# Mutating a nanobody against small ribosomal subunit protein bS6

The target is small ribosomal subunit protein bS6 from Alphaproteobacteria: MAFYETVFIVRQDVSAKQVEAITEELSNIIVEGGGRVAKNEYWGLRQLAYRIQKNRKGHYVLLAIDAPSEAVKEMERRARLNEDIIRIMTVRTEELEEGPSVVMRAKTERGGRGRPRFERERGERRERPERRAE

The starting nanobody, numbered sequentially along its chain: QVQLVESGGGLVQAGDSLRLSCAASGRRVVLLASGWFRQAPGKERERVASIDNFDGSTDYADSVKGRFTISRDNAKRTLYLQMNTLKPEDTAVYYCAAARNFGYSYWGQGTQVTVSS

Folding the sequences together gives this model.
């Protein structure tokens, strides 16, 4: 058992509902392999790192995983067979962050301000103004 | 929580080569992209090279194409910049950076490269 962080990217023209289905499929592979998904976060439809993939977008999903390495390898293998998943990357980590990731918290700061290209993401500044919707 | 430390800068003559290294340490998280930036005195920081951490595709500023090569070694958590045929206008502080979100979130403190003519 070890901790992992996986980010996968689903091609742009897939619906958000289909992204949820793909996420559940990958999560089920982890559970079947004796693991758990401590967190999944839909990061939205986003431009890829703009200096590399200038006009390309994808649906980004984060999984925080506590599982045997074999379960993660199987999940990645199955993900590569899915034509809707254009990228997947996993890193082994020392601990899982179970609360919202920095990506999700940073949303309230600017909500799409005009400098996202190489924006440093850190909590150095907080602006809002966004009406909270719960 | 990700720390980046550059090394390999120095004083060289025009036409020389240098290889910069950027060692990552601290918490392991997925980084979407990594890159090298530079800032000369009195100028704005500019992107020199970047690499997509998912598929390895690279992008370069026009001023360095054909001379500089970005690469990485994931096992060592290290990013490299091979700088060939250096020119005095390459003189700058070079920064390693990594994108945790949809902008570059982590930055090193920089390493000085000085190219004398």
């Amino acid at each position: 058992m070890a901790f992992y962080e996986t980010v996968f990217i689903v091609r742009q023209d897939v619906s958000a509902k289909q992204v949820e289905a793909i996420t559940e499929e990958l999560s089920n592979i982890i559970v079947e392999g004796g693991g758990r998904v401590a967190k999944n976060e839909y990061w939205g439809l986003r431009q890829l790192a703009y200096r590399i993939q200038k006009n390309r977008k994808g649906h980004y999903v984060l999984l925080a995983i506590d599982a045997p390495s074999e379960a993660v390898k199987e999940m990645e293998r199955r993900a590569r067979l899915n034509e809707d998943i254009i990228r997947i990357m996993t890193v082994r980590t020392e601990e899982l962050e179970e609360g919202p990731s920095v990506v999700m918290r940073a949303k309230t700061e600017r909500g799409g301000r005009g400098r996202p290209r190489f924006e440093r993401e850190r909590g150095e500044r907080r602006e809002r103004p966004e009406r909270r919707a719960e | 929580q990700v720390q980046l430390v550059e090394s390999g800068g120095g004083l060289v003559q025009a036409g020389d080569s240098l290889r910069l290294s950027c060692a990552a340490s601290g918490r392991r998280v997925v980084l979407l992209a990594s890159g090298w930036f530079r800032q000369a005195p009195g100028k704005e920081r500019e992107r020199v090279a970047s690499i997509d951490n998912f598929d390895g595709s690279t992008d370069y500023a026009d001023s360095v194409k054909g001379r500089f090569t970005i690469s990485r070694d994931n096992a060592k958590r290290t990013l490299y910049l091979q700088m060939n045929t250096l020119k005095p206008e390459d003189t700058a502080v070079y920064y390693c950076a990594a994108a945790r979100n949809f902008g570059y979130s982590y930055w090193g403190q920089g390493t000085q490269v000085t190219v004398s003519s």

All structures here are computed, so every effect on binding is a prediction rather than a measurement.

## Threonine in place of Ser105

The mutant with threonine in place of Ser105 is predicted to keep about the same affinity. This CDR3 position holds no steady contact with the target as either residue, so although the pose shifts, the extra methyl group seems to have nothing to engage. The starting design remains the current lead.

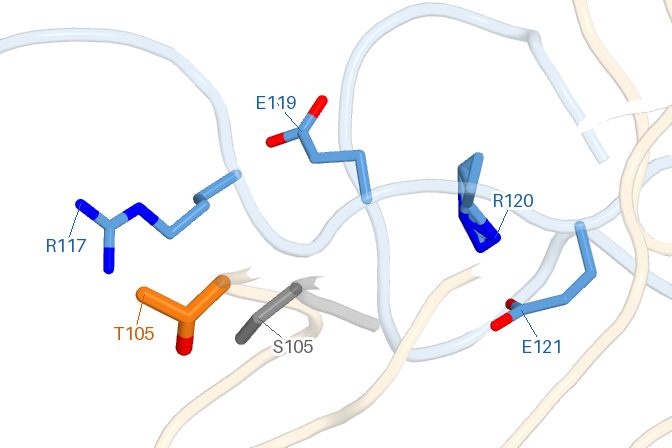
Threonine (orange) in place of binder Ser105 (gray), with target Arg117, Glu119, Arg120 and Glu121 (blue). Here and below, any dashes link polar atoms that lie close in one sampled model; the text follows the consensus of the predictions, so the two can differ.

## Glutamine in place of Asp59, tryptophan in place of Arg100

The binder takes glutamine in place of Asp59 and tryptophan in place of Arg100, and predicted binding is severely impaired. Asp59 in CDR2 only grazes target Ile52, whereas Arg100 in CDR3 forms a salt bridge with target Glu5. A bulky, neutral indole cannot replace that charge pair, but the mutant has no reliable pose and neither mutation is tested alone. Both are dropped.

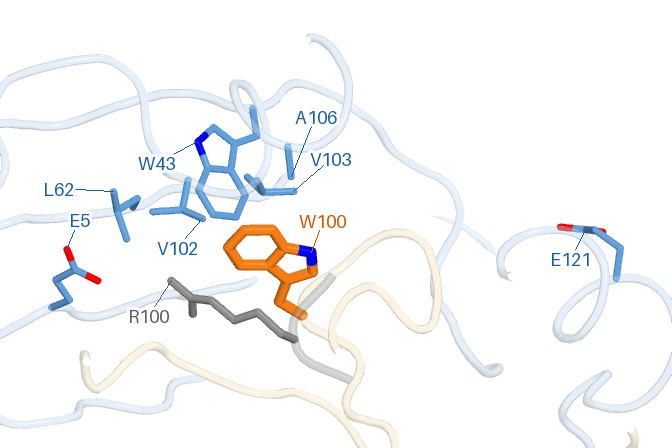
Tryptophan in place of binder Arg100, with target Glu5, Trp43, Leu62 and Val102.

## Isoleucine in place of Val29, lysine in place of Gly103

The modeled complex suggests that isoleucine in place of Val29, with lysine in place of Gly103, tightens binding relative to the current lead. In CDR1, Ile29 rests against target Glu5 as the valine did. In CDR3, Gly103 brushed target Phe118, and the lysine finds no lasting partner.

The pose shifts, adding packing between binder Arg27 and target Glu97, binder Arg100 and target Trp43, and binder Phe102 and target Val103. The benefit may come from this reseating, though it cannot be assigned to either mutation. Both are carried forward.

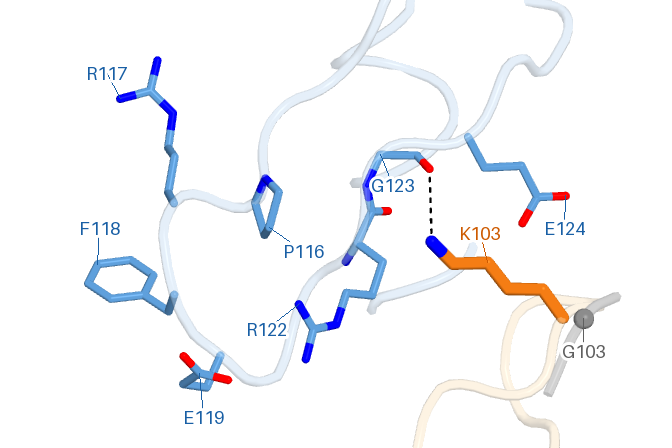
Lysine in place of binder Gly103, with target Pro116, Arg117, Phe118 and Glu119.

## Aspartate in place of Asn53

The mutant with aspartate in place of Asn53 loses predicted affinity. The CDR2 asparagine lies against target Met89, while the aspartate hardly reaches it in the shifted pose. The two are close in size, so the likely cost is a charge beside a nonpolar side chain. Asn53 stays.

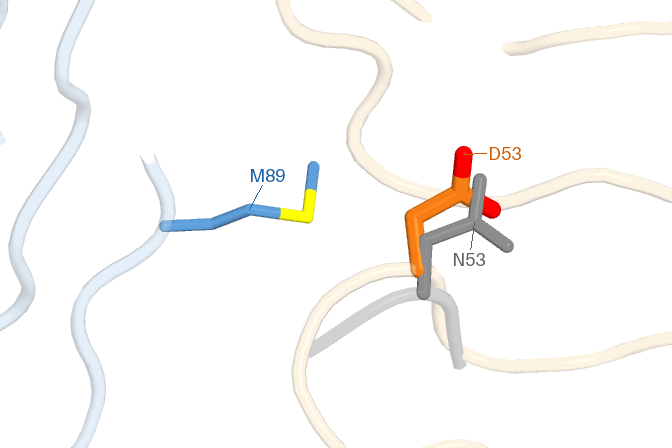
Aspartate in place of binder Asn53, with target Met89.

## Proline in place of Phe102

The binder is given proline in place of Phe102, and a large loss of computed binding follows. The CDR3 phenylalanine spans target Trp43, Arg46, Tyr60 and Val103, a patch whose rings and guanidinium group suit an aromatic partner. Proline retains only Arg46 and also restricts the backbone. As the pose moves, binder Asp52 gains a salt bridge to target Arg87 while binder Asp55 loses its packing there. The current lead stands.

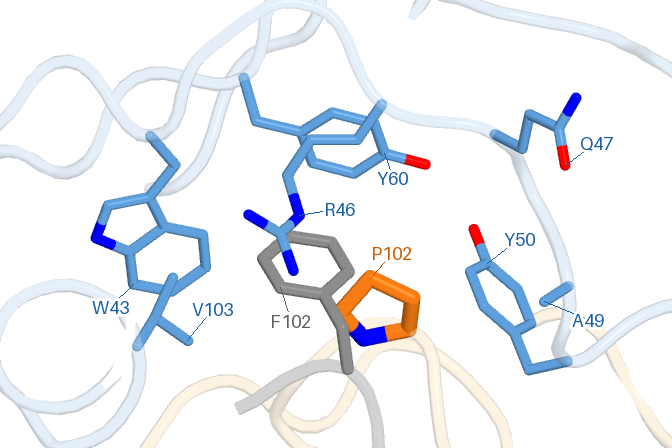
Proline in place of binder Phe102, with target Trp43, Arg46, Tyr60 and Val103.

## Isoleucine in place of Val30, glutamine in place of Phe102

Modeling suggests that isoleucine in place of Val30, with glutamine in place of Phe102, greatly loosens binding. In CDR1, Ile30 preserves the valine's backbone hydrogen bond to target Glu5 and its packing against Glu5, Val7, Met89 and Val91, and adds Thr6. The polar Gln102, however, only skims target Arg46, Glu119 and Arg122.

Losing the ring is the likelier cause, though the pairing leaves that open. New contacts in the shifted pose, including binder Arg28 with target Glu94, do not compensate, and neither mutation is kept.

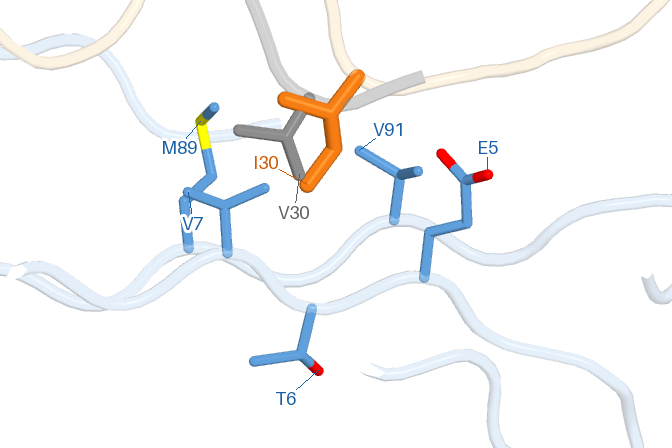
Isoleucine in place of binder Val30, with target Glu5, Thr6, Val7, Met89 and Val91.

## Isoleucine in place of Phe102

The mutant with isoleucine in place of Phe102 is expected to lose much of its affinity. Isoleucine holds on to target Arg46 but lets go of Trp43, Tyr60 and Val103. In the altered pose, binder Asn101 meets target Trp43 and binder Arg28 loses its packing against target Thr93. Hydrophobicity alone seems insufficient here without the reach and flat face of the ring. Phe102 stays.

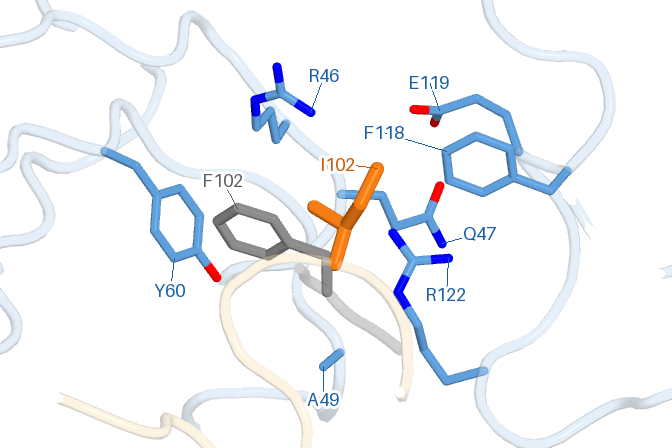
Isoleucine in place of binder Phe102, with target Arg46, Gln47, Ala49 and Tyr60.

## Glutamate in place of Ala99

The binder receives glutamate in place of Ala99, and predicted binding is enhanced. Neither residue at this CDR3 position makes a steady contact with the target, so the effect appears indirect. The pose shifts, and over in CDR2, Asp55 and Ser57 gain hydrogen bonds to target Tyr50, with Ser57 also packing against it. The contacts do not explain how the glutamate brings this about. This mutant becomes the current lead.

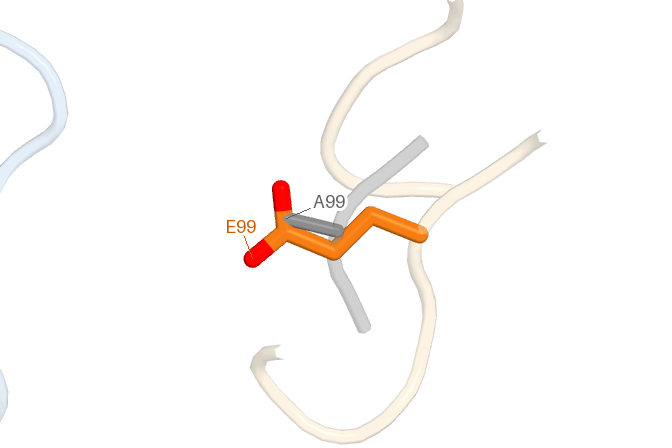
Glutamate in place of binder Ala99, with no target residue near enough to be drawn.

## Serine in place of Ile29

The modeled complex suggests that serine in place of Ile29 leaves binding essentially unchanged. The small serine gives up the isoleucine's packing against target Glu5 and only brushes Glu5 and Val91. Meanwhile the pose adjusts, and binder Arg27 gains a salt bridge to target Glu5 and a hydrogen bond to the backbone of target Glu95, which may offset the loss. The current lead keeps Ile29.

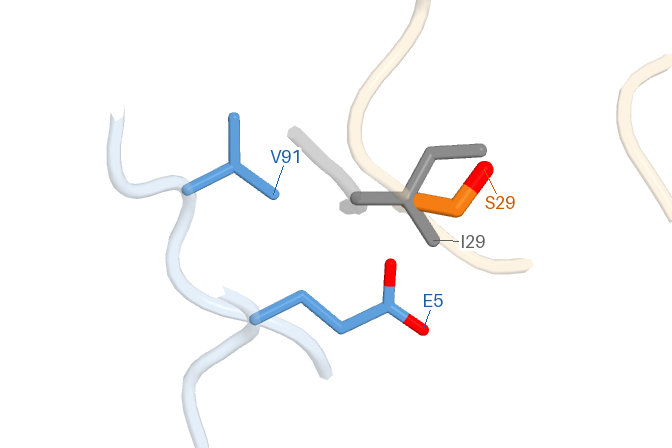
Serine in place of binder Ile29, with target Glu5 and Val91.

## Tyrosine in place of Val30

The mutant with tyrosine in place of Val30 suffers a large drop in predicted affinity. Valine sits against Glu5, Val7 and Val91 on the target's strands, its backbone hydrogen-bonded to Glu5. With tyrosine no dependable pose emerges. A plausible reading is that the ring is too large for a spot where the binder's backbone comes so close to the target. Val30 stays.

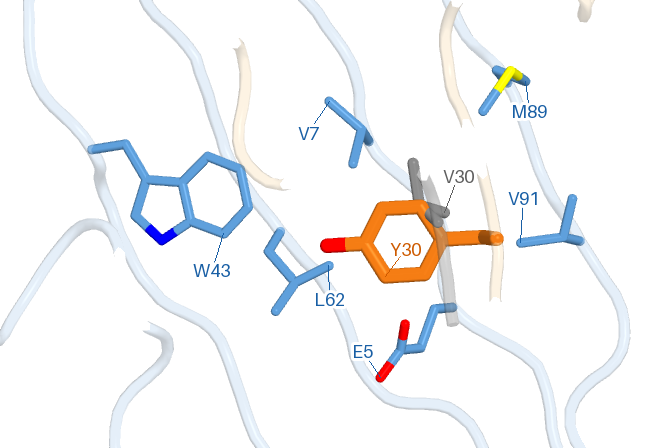
Tyrosine in place of binder Val30, with target Glu5, Val7, Trp43, Leu62, Met89 and Val91.

## Proline in place of Phe102, alongside Glu99

The binder, now carrying Glu99, again takes proline in place of Phe102, and computed binding is impaired. As before, proline keeps target Arg46 and loses Trp43, Tyr60 and Val103. The shifted pose brings CDR1 new contacts with target Glu94 and Glu95, but costs CDR2 some of its hold on target Tyr50. The ring apparently matters in this background too, and the mutation is dropped.

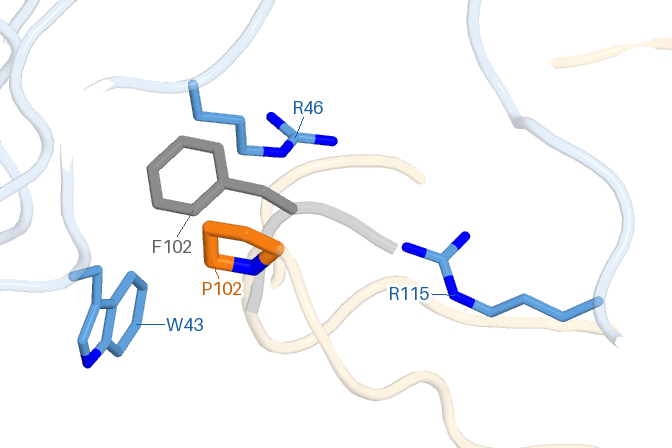
Proline in place of binder Phe102, the old binder overlaid on the new pose, with target Trp43, Arg46 and Arg115.

## Tryptophan in place of Leu32, valine in place of Arg100

Modeling indicates that tryptophan in place of Leu32, with valine in place of Arg100, sharply loosens binding. In the current lead, Leu32 of CDR1 leans on target Tyr60, while Arg100 pairs with target Glu5 and lies against Trp43. The mutant cannot be placed with confidence. Crowding by the indole, loss of the salt bridge, or both could be responsible, and neither mutation goes forward.

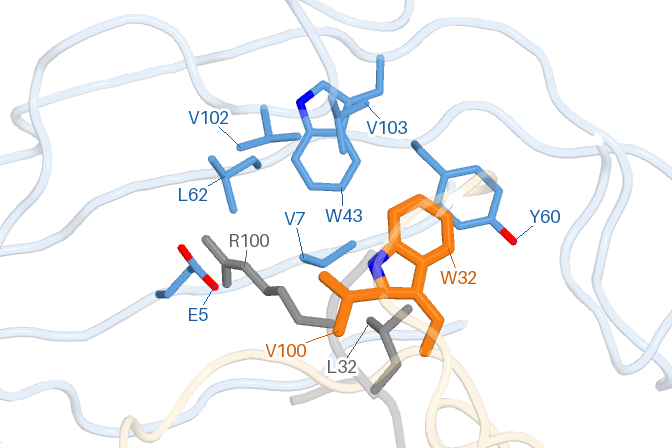
Tryptophan and valine in place of binder Leu32 and Arg100, with target Glu5, Trp43, Tyr60 and Leu62.

## Histidine in place of Arg28, tyrosine in place of Phe102

The mutant with histidine in place of Arg28 and tyrosine in place of Phe102 is predicted to lose a great deal of affinity. In CDR1, His28 keeps the backbone hydrogen bond to target Thr93 but moves its packing to Glu94, where it also forms hydrogen bonds. Tyr102 retains target Trp43 and Arg46 and loses Tyr60 and Val103.

As the pose shifts, binder Asp52, Asp55 and Ser57 also lose interactions with target Tyr50. The added hydroxyl may unseat the ring, although the histidine could contribute to the loss. Both are discarded.

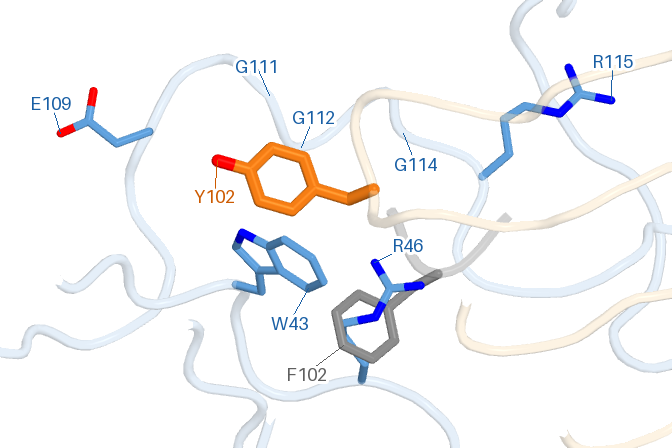
Tyrosine in place of binder Phe102, the old binder overlaid on the new pose, with target Trp43, Arg46, Glu109 and Arg115.

## Arginine in place of Ser57

The binder is given arginine in place of Ser57, and stronger predicted binding follows. This CDR2 position surrenders its hydrogen bond to target Tyr50 but still packs against that residue, and it now hydrogen-bonds to the backbone of target Glu134. Arginine's length probably lets it do both, though Glu134 ends the chain and may be mobile. This mutant becomes the current lead.

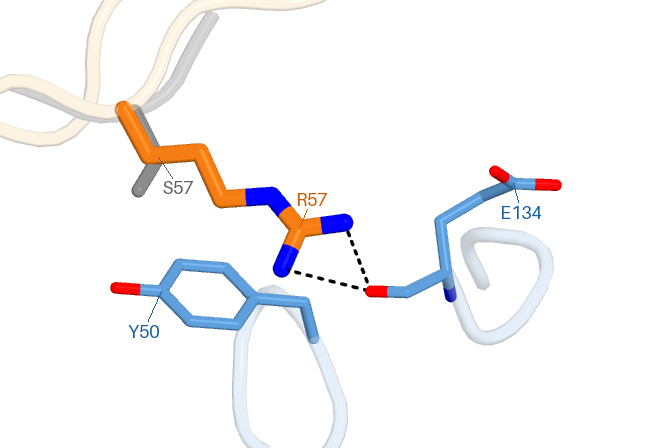
Arginine in place of binder Ser57, with target Tyr50 and Glu134.

## Isoleucine in place of Val30, methionine in place of Arg100

The modeled complex suggests that isoleucine in place of Val30, with methionine in place of Arg100, loosens binding. Ile30 keeps the backbone hydrogen bond and the hydrophobic contacts, but trades packing against target Glu5 for Thr6. Met100 still meets target Trp43 and adds Val102, yet cannot form the arginine's salt bridges to Glu5 and Glu97.

The moved pose also separates binder Leu32 from target Tyr60 and breaks the backbone hydrogen bond from binder Arg28 to target Thr93. The missing charge is a reasonable suspect, but it is not isolated here. The current lead stands.

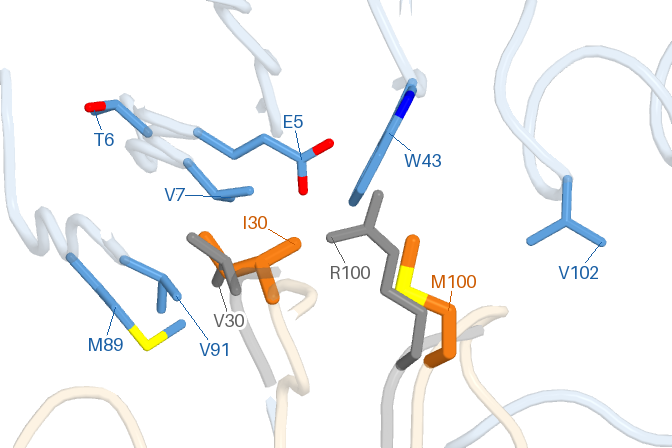
Isoleucine and methionine in place of binder Val30 and Arg100, with target Glu5, Thr6, Trp43, Met89 and Val102.

## Asparagine in place of Asp52, aspartate in place of Phe102

The mutant with asparagine in place of Asp52 and aspartate in place of Phe102 has far lower computed affinity. In CDR2, Asn52 rests on target Tyr50 as the aspartate did. Asp102 scarcely touches target Arg46, despite their opposite charges, and abandons the rest of the patch. Binder Val30 also slips off target Met89 in the new pose. The contacts point to the lost ring as the likelier cause, and neither mutation is kept.

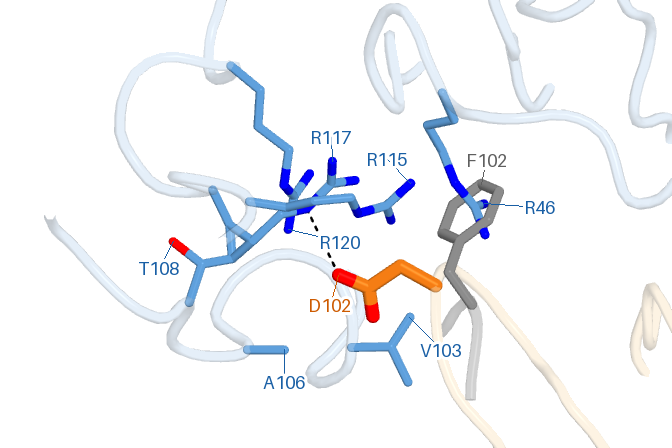
Aspartate in place of binder Phe102, with target Arg46, Val103, Ala106 and Arg115.

## Tyrosine in place of Phe102

The binder takes tyrosine in place of Phe102 on its own, and predicted binding is greatly impaired. Of the phenylalanine's target partners, only Arg46 remains. The pose shifts so that binder Leu32 and Asn101 meet target Trp43, while binder Val30 leaves target Met89 and binder Phe54 leaves target Tyr60. A hydroxyl is the only chemical difference, which suggests that the site cannot accommodate its bulk or polarity. Phe102 stays.

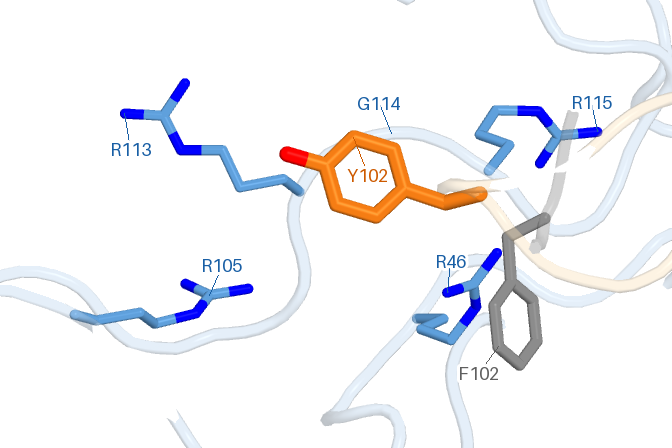
Tyrosine in place of binder Phe102, the old binder overlaid on the new pose, with target Arg46, Arg105, Arg113 and Arg115.

## The resulting design and what the predictions favor

The best design overall carries isoleucine in place of Val29, arginine in place of Ser57, glutamate in place of Ala99 and lysine in place of Gly103. It is predicted to bind far better than the starting nanobody, with a confidently modeled interface.

Its sequence: QVQLVESGGGLVQAGDSLRLSCAASGRRIVLLASGWFRQAPGKERERVASIDNFDGRTDYADSVKGRFTISRDNAKRTLYLQMNTLKPEDTAVYYCAAERNFKYSYWGQGTQVTVSS

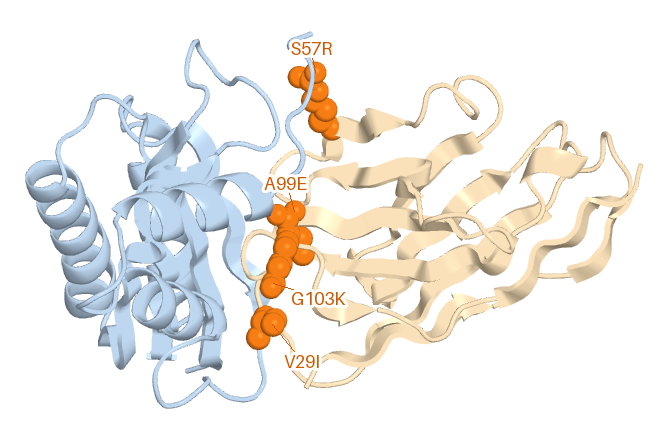
The whole final complex, with the target pale blue, the binder pale orange and the side chains that differ from the start as orange spheres.

The predictions favor a binder that covers the target's strands with well-fitted nonpolar side chains. The clearest preference is phenylalanine at binder position 102, against target Trp43, Arg46, Tyr60 and Val103. A compact valine suits position 30, over target Val7, Met89 and Val91, with its backbone bonded to Glu5. Binder Phe54, never mutated here, covers target Val7, Ile9, Tyr60 and Arg87 through Met89, flanked by binder Leu32 and a neutral Asn53.

Around that core, the models favor complementary charges: binder Arg100 with target Glu5 and Glu97, binder Arg27 with target Glu97, and binder Asp55 with target Arg87. The predicted gains come outside the core, from a long arginine at position 57 beside target Tyr50, and from Glu99 and the Ile29 and Lys103 pair, which seem to act by reseating the binder.

The predictions argue against replacing binder Phe102, even with tyrosine, against a large ring at position 30, and against a negative charge at 53. Removing Arg100 also looks unfavorable, although that is only ever tested alongside another mutation.